Mutations in a nanobody designed against a DUF7296 domain-containing protein

The target is a DUF7296 domain-containing protein from Paracoccus sulfuroxidans.

Target sequence: MMFYTFNQNNTGGAFDLTEALTHFVIVEAESADEANAKLIALGGYFDGCSIGRDCWCCGDRWYPAREGEGSDAPEVYDRHPRDYDAGEYSKRWMPAGKEIVVHHEGKPAEWF

Starting nanobody, numbered sequentially along the chain: EVQLVESGGGLVQAGGSLRLSCVASGITLSLDTMAWYRQPPGNERDWVATIYKTVPVYADSVKGRFTVSRDNAKNTLYLQMNSLEPEDTATYYCWDYRRRIWGQGTLVTVSS

This is the structural model for those sequences.
Amino acid sequence: MMFYTFNQNNTGGAFDLTEALTHFVIVEAESADEANAKLIALGGYFDGCSIGRDCWCCGDRWYPAREGEGSDAPEVYDRHPRDYDAGEYSKRWMPAGKEIVVHHEGKPAEWF
Amino acid sequence: EVQLVESGGGLVQAGGSLRLSCVASGITLSLDTMAWYRQPPGNERDWVATIYKTVPVYADSVKGRFTVSRDNAKNTLYLQMNSLEPEDTATYYCWDYRRRIWGQGTLVTVSS
Repeated sequence: MMFYTFNQNNTGGAFDLTEALTHFVIVEAESADEANAKLIALGGYFDGCSIGRDCWCCGDRWYPAREGEGSDAPEVYDRHPRDYDAGEYSKRWMPAGKEIVVHHEGKPAEWF
Repeated sequence: EVQLVESGGGLVQAGGSLRLSCVASGITLSLDTMAWYRQPPGNERDWVATIYKTVPVYADSVKGRFTVSRDNAKNTLYLQMNSLEPEDTATYYCWDYRRRIWGQGTLVTVSS
């Protein structure tokens, strides 16, 4: 099992925030394709411009993970989510303390 | 014209099995992202499973009991449902992610 990080773009000037989807979404999976399937199941989507969900001027909100991008632990820019200060990644349109979510296999999700 | 048609639903005793089919016309399903959802009576539509390329992912409530597969020769997506429980009673829908279309649904009733 590896961890795959999805960094959503703020397409249209905002992040698409739900309980399951934050600025950085990390999923535990056995492969990049499994991670991609899990992101879709959580409410994400790929090829947003091509399918009419995202504006071409802003680009796709989500990009699929590639093989080899997995890590042994949850990481955003090579640091565990627990190691970030709360305000370090805050944006004016994103709630404090909900910048990162980790979806574990067989365990409850964790928010940071 | 693009259509998804589900079939294979019916009345089954708890512990039994059913195989649902979703036949597509007007598109080729081979690597399309597809999903199964279900709507229990009087409730919201719940996610059941997604297949991304060849990789399926499942809701926790159905893992180990349900299996998604494809038959490219028949342009058909399957949901094999084993060890059925009364809580699985619902109308089951297939969903094409790219085209954002639903099938008409097929009713599964599991009696205790």

All structures and binding effects described here are computed predictions rather than measurements.

With Y52F, the predicted interface is far worse than that of the starting design, the initial incumbent. Binder Y52, in CDR2, rests against target D33, N36, A37, I40 and F46, whereas the variant cannot be placed reliably on the target. Only a hydroxyl is removed, which suggests that this group matters, although no hydrogen bond is seen that would explain why.

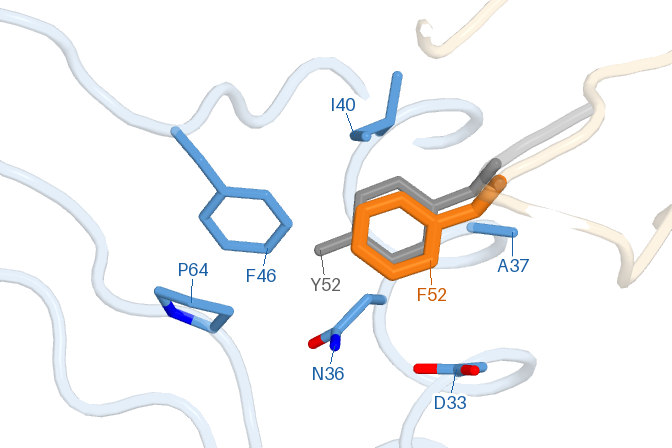
Y52F with target D33, N36, A37, I40 and F46, showing the old side chain in gray, the new one in orange and the target in blue. Throughout, dashed lines are the polar contacts of just the one model drawn; the description keeps to bonds found in a majority of the models.

The R98K variant looks, by prediction, like neither a better nor a worse binder than the incumbent, and is not kept. In CDR3, lysine lies against target I51 as arginine does, presumably because both have a long aliphatic stem. Binder R100 loses its contact with target R53 at no evident net cost.

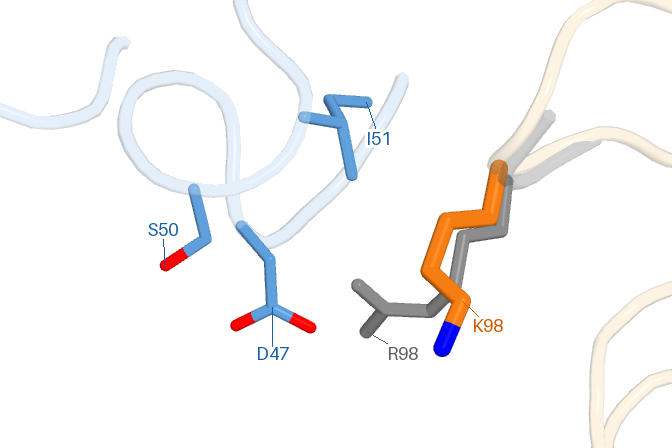
R98K with target D47, S50 and I51.

The variant combining T33F, Y52H, Y97W and R98K is predicted to bind far less strongly. It has no dependable binding mode. In the incumbent, binder T33, Y52 and Y97 all meet target I40, so larger residues at 33 and 97 may crowd this spot. Losing Y52 could also suffice, while R98K is neutral alone.

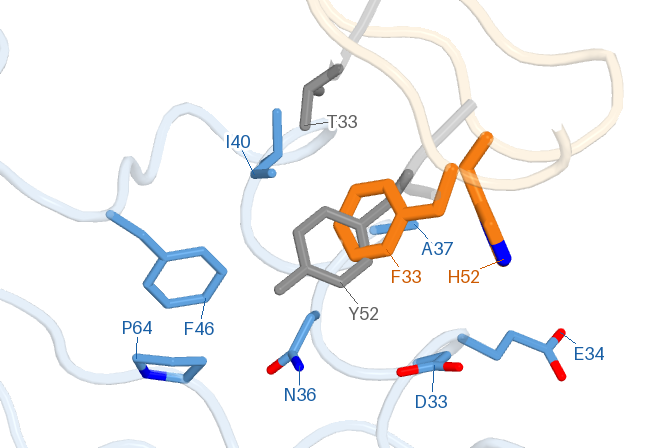
Y52H and T33F with target D33, N36, A37, I40 and F46.

In comparison to the incumbent, the binder carrying T50W, K53R, V55N and Y97F shows a large loss of predicted affinity. Its position on the target is uncertain. Binder T50 only grazes target I40 and A41, yet tryptophan may be too large there. The other mutations alter the binder's salt bridge to target D33 (K53), its packing on D33 and E34 (V55) and its contact with I40 (Y97). No single cause can be assigned.

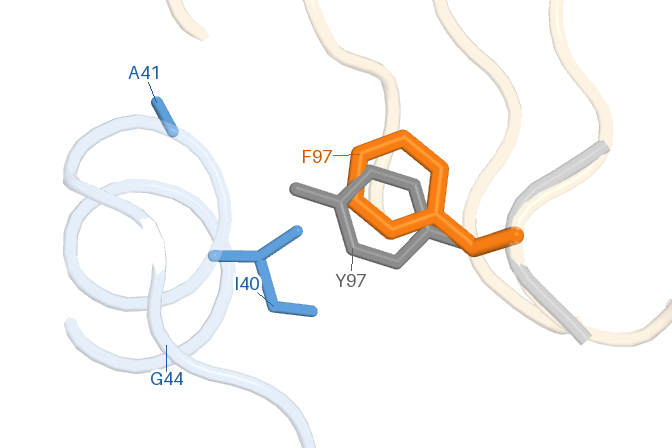
Y97F with target I40, A41 and G44, the variant overlaid on the earlier design's pose.

The modelled interface for Y97R is far poorer than the incumbent's. Binder Y97 lies against target I40, but with arginine no convincing complex forms. A flexible, charged side chain is probably a poor substitute for a ring beside this hydrophobic residue.

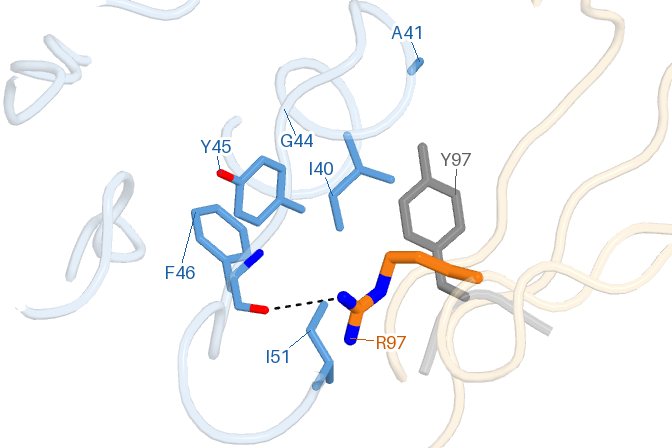
Y97R with target I40, A41, G44, Y45 and F46.

The Y52I variant looks like a far worse binder than the incumbent in the prediction. No reliable arrangement replaces the contacts of binder Y52 with target D33, N36, A37, I40 and F46. Together with Y52F, this suggests that hydrophobicity alone does not satisfy a partly polar site, which may need both the ring and the hydroxyl.

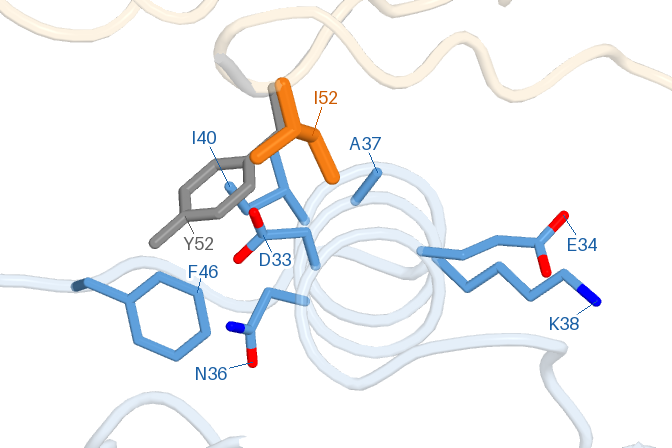
Y52I with target D33, N36, A37, I40 and F46, the variant overlaid on the earlier design's pose.

The variant with T28G, K53R, T54D and Y97H is expected to bind more strongly, and becomes the incumbent. Binder H97 retains the contact with target I40 and adds a hydrogen bond to the backbone of target G44. A compact polar ring can do both, making it a plausible but unisolated source of the gain. Binder positions 28 and 54 make no lasting contact before or after. The gain comes although position 53 loses its salt bridge to target D33, binder R98 leaves target I51, and binder D60 approaches the similarly charged target E105.

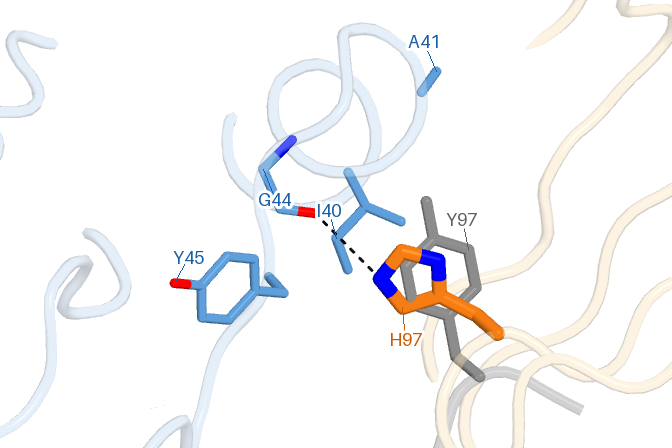
Y97H with target I40, A41, G44 and Y45.

Relative to the new incumbent, the binder carrying R99N shows essentially no change in predicted affinity, and is not adopted. Neither side chain at this CDR3 position engages the target consistently. Binder D60 is no longer near target E105, but this brings no evident benefit.

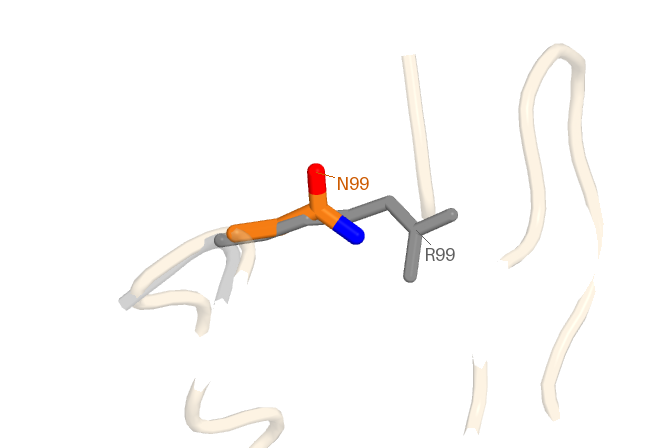
R99N, with no target residue close enough to be drawn.

The predicted interface for V55A is better than the incumbent's, and the mutation is carried forward. Alanine touches target D33 and E34 just as valine does, so the contacts do not explain the gain. A smaller side chain may let CDR2 settle more easily against these acidic helix residues. Binder D60 again parts from target E105, but the same change does not help R99N.

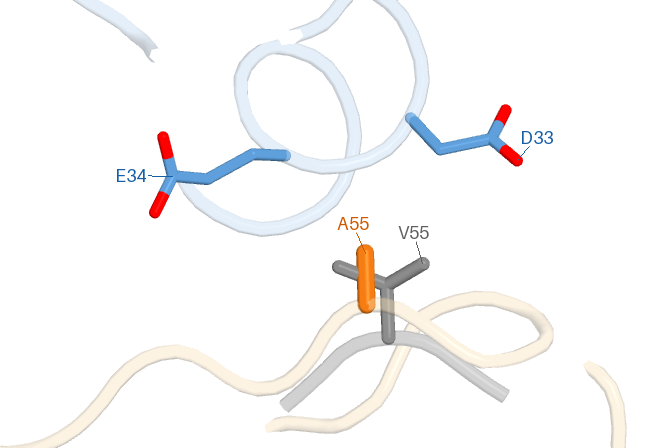
V55A with target D33 and E34.

The variant with L29V, D32E, T50V and R99N looks like a better binder in the modelling, and replaces the incumbent. Binder T50 contacts only target I40, whereas V50 covers A37, I40 and A41. Valine is similar in size but nonpolar, which should suit this hydrophobic helix face. Binder R100 also gains a hydrogen bond to the backbone of target I51, while binder T33 eases away from I40. Positions 29, 32 and 99 have no persistent target contact before or after. T50V is the likeliest contributor, but is not tested alone.

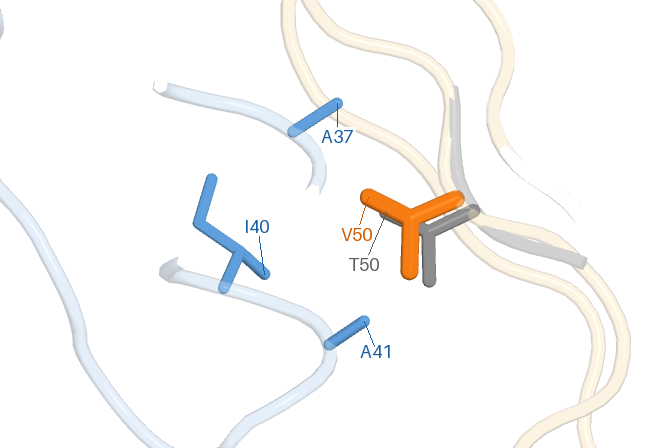
T50V with target A37, I40 and A41.

The variant with T33N, A55S, V57I and R98V is computed to bind far less strongly. It finds no trustworthy placement. In the incumbent, binder T33 only brushes target I40 and R98 only brushes D47 and I51, while A55 sits on D33 and E34, and V57 on E34, A37 and K38. Isoleucine might overfill the site at 57, but the four effects cannot be separated.

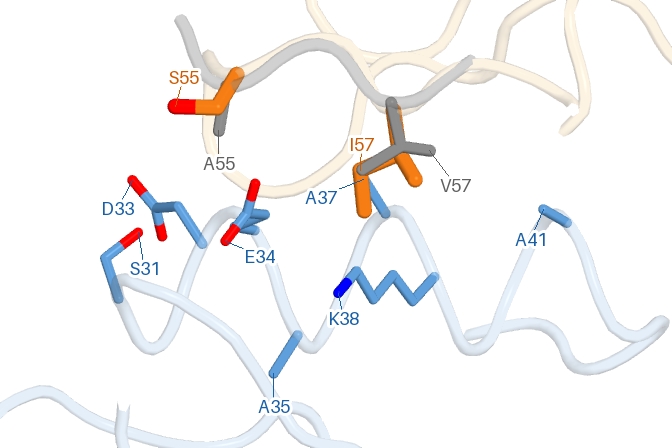
V57I and A55S with target D33, E34, A37 and K38, the variant overlaid on the earlier design's pose.

In comparison to the incumbent, the binder carrying R100P shows about the same predicted affinity, and is set aside. Binder R100 hydrogen bonds to the backbone of target I51 and lies against target I51 and R53, and proline keeps none of this. Relief of the repulsion between the two arginines may offset the lost contacts.

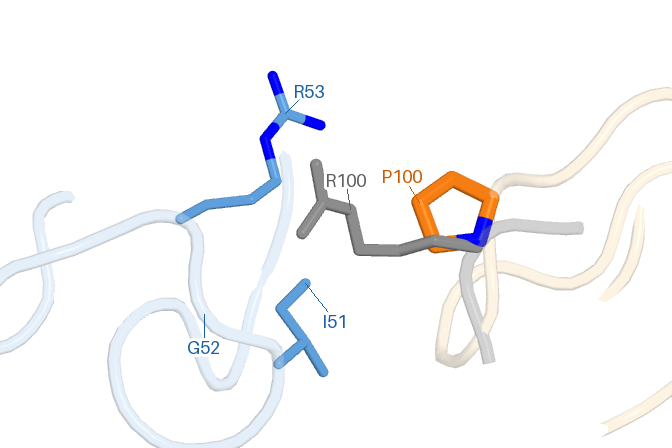
R100P with target I51, G52 and R53.

The modelled interface for A55S is roughly equal to that of the incumbent, which stays. Serine keeps the contact with target D33 and gives up that with E34. Small size thus seems to matter more than polarity here, and A55S alone is unlikely to explain the loss seen when it accompanies T33N, V57I and R98V.

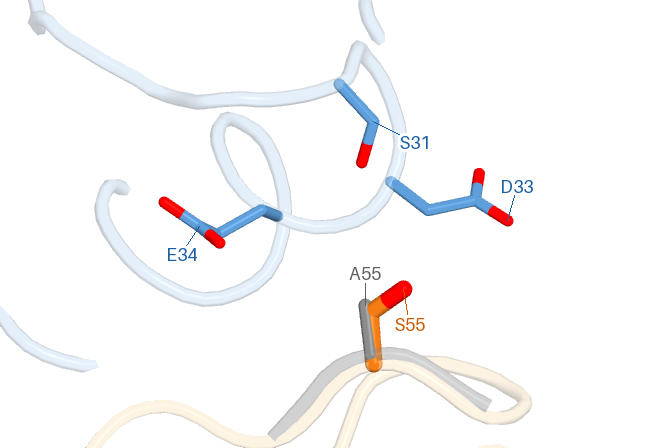
A55S with target S31, D33 and E34.

The variant with T33K, Y52N, R53I and A55L looks like a far worse binder by prediction. No credible complex emerges. It removes the ring of binder Y52 from target D33, N36, A37 and F46, and eliminates the salt bridge that binder R53 makes with D33 in the current incumbent. It also enlarges position 55 and places a charge near target I40. Losing Y52 may be enough, though any of these could contribute.

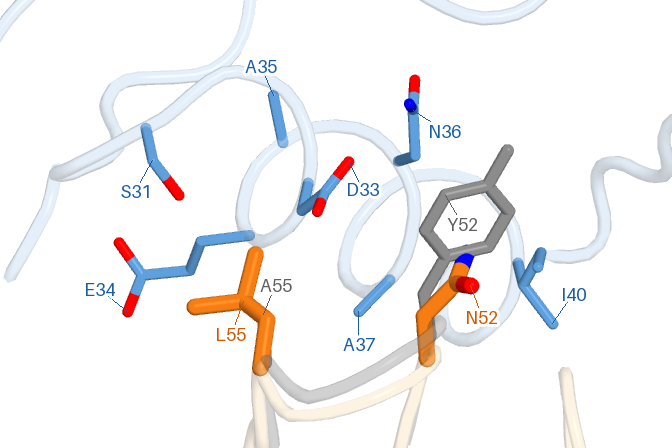
Y52N and A55L with target D33, E34, N36, A37 and I40, the variant overlaid on the earlier design's pose.

The R98Y variant is predicted to bind about as strongly as the incumbent, and is not retained. Tyrosine makes fuller contact with target D47 and I51, which arginine only skims. As with R98K, the neutral outcome suggests that this position contributes little.

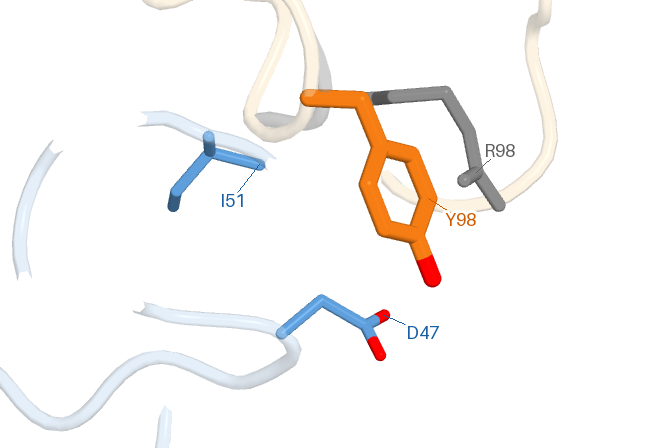
R98Y with target D47 and I51.

Against the incumbent, the binder carrying T33A, R53K, R98Q and N99R shows a loss of predicted affinity, and is dropped. Binder Q98 gains a hydrogen bond to target D47, but binder K53 touches target D33 without a salt bridge, and R100 loses its hydrogen bond to the backbone of target I51. Position 33 still only grazes target I40, and position 99 remains unengaged. The lost polar interactions may contribute, but each is also absent in a variant that suffers no net loss, so the cause is unresolved.

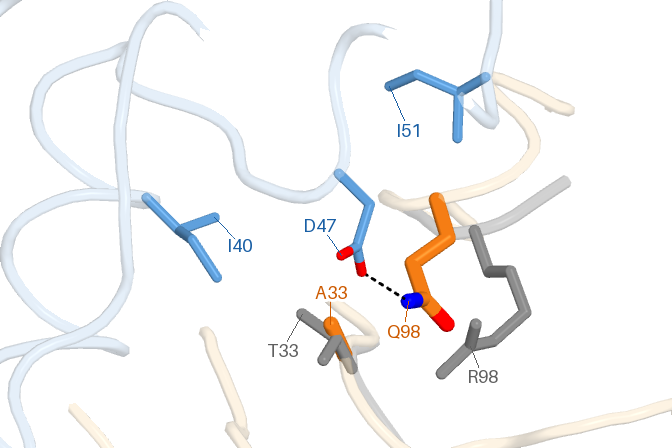
R98Q and T33A with target I40, D47 and I51.

The best design overall carries T28G, L29V, D32E, T50V, K53R, T54D, V55A, Y97H and R99N. It is predicted to bind far better than the starting design, with moderate confidence in its modelled interface.

Final nanobody: EVQLVESGGGLVQAGGSLRLSCVASGIGVSLETMAWYRQPPGNERDWVAVIYRDAPVYADSVKGRFTVSRDNAKNTLYLQMNSLEPEDTATYYCWDHRNRIWGQGTLVTVSS

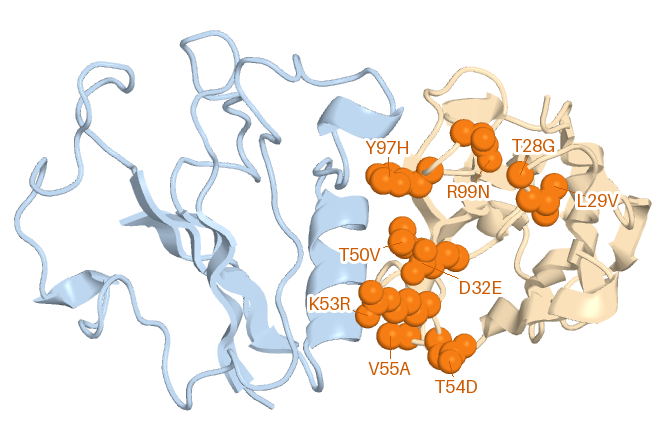
The whole final complex, with the target in pale blue, the binder in pale orange and side chains that differ from the start as orange spheres.

The predictions favor a binder that covers the target helix from D33 to A41. Binder Y52, against target D33, N36, A37 and F46, appears essential, since every variant replacing it fares far worse. Nonpolar side chains suit the neighboring surface, with binder V50 on target A37, I40 and A41, W47 on A41, and V57 on E34, A37 and K38. Position 55 favors alanine or serine beside target D33 and E34. At 97, the favored design has a compact polar ring, histidine, which in the final model lies against target Y45 and hydrogen bonds to the backbone of F46. Binder R53 and K63 supply positive charges for target D33 and E105, although neither salt bridge is tested alone.

Binder positions 98 to 100 tolerate the single substitutions tried, and added contact at 98 brings no predicted gain. The predictions argue against replacing Y52 or placing arginine at 97. Larger side chains at 33, 50, 55 and 57 also warrant caution, although that evidence comes mostly from combined mutations.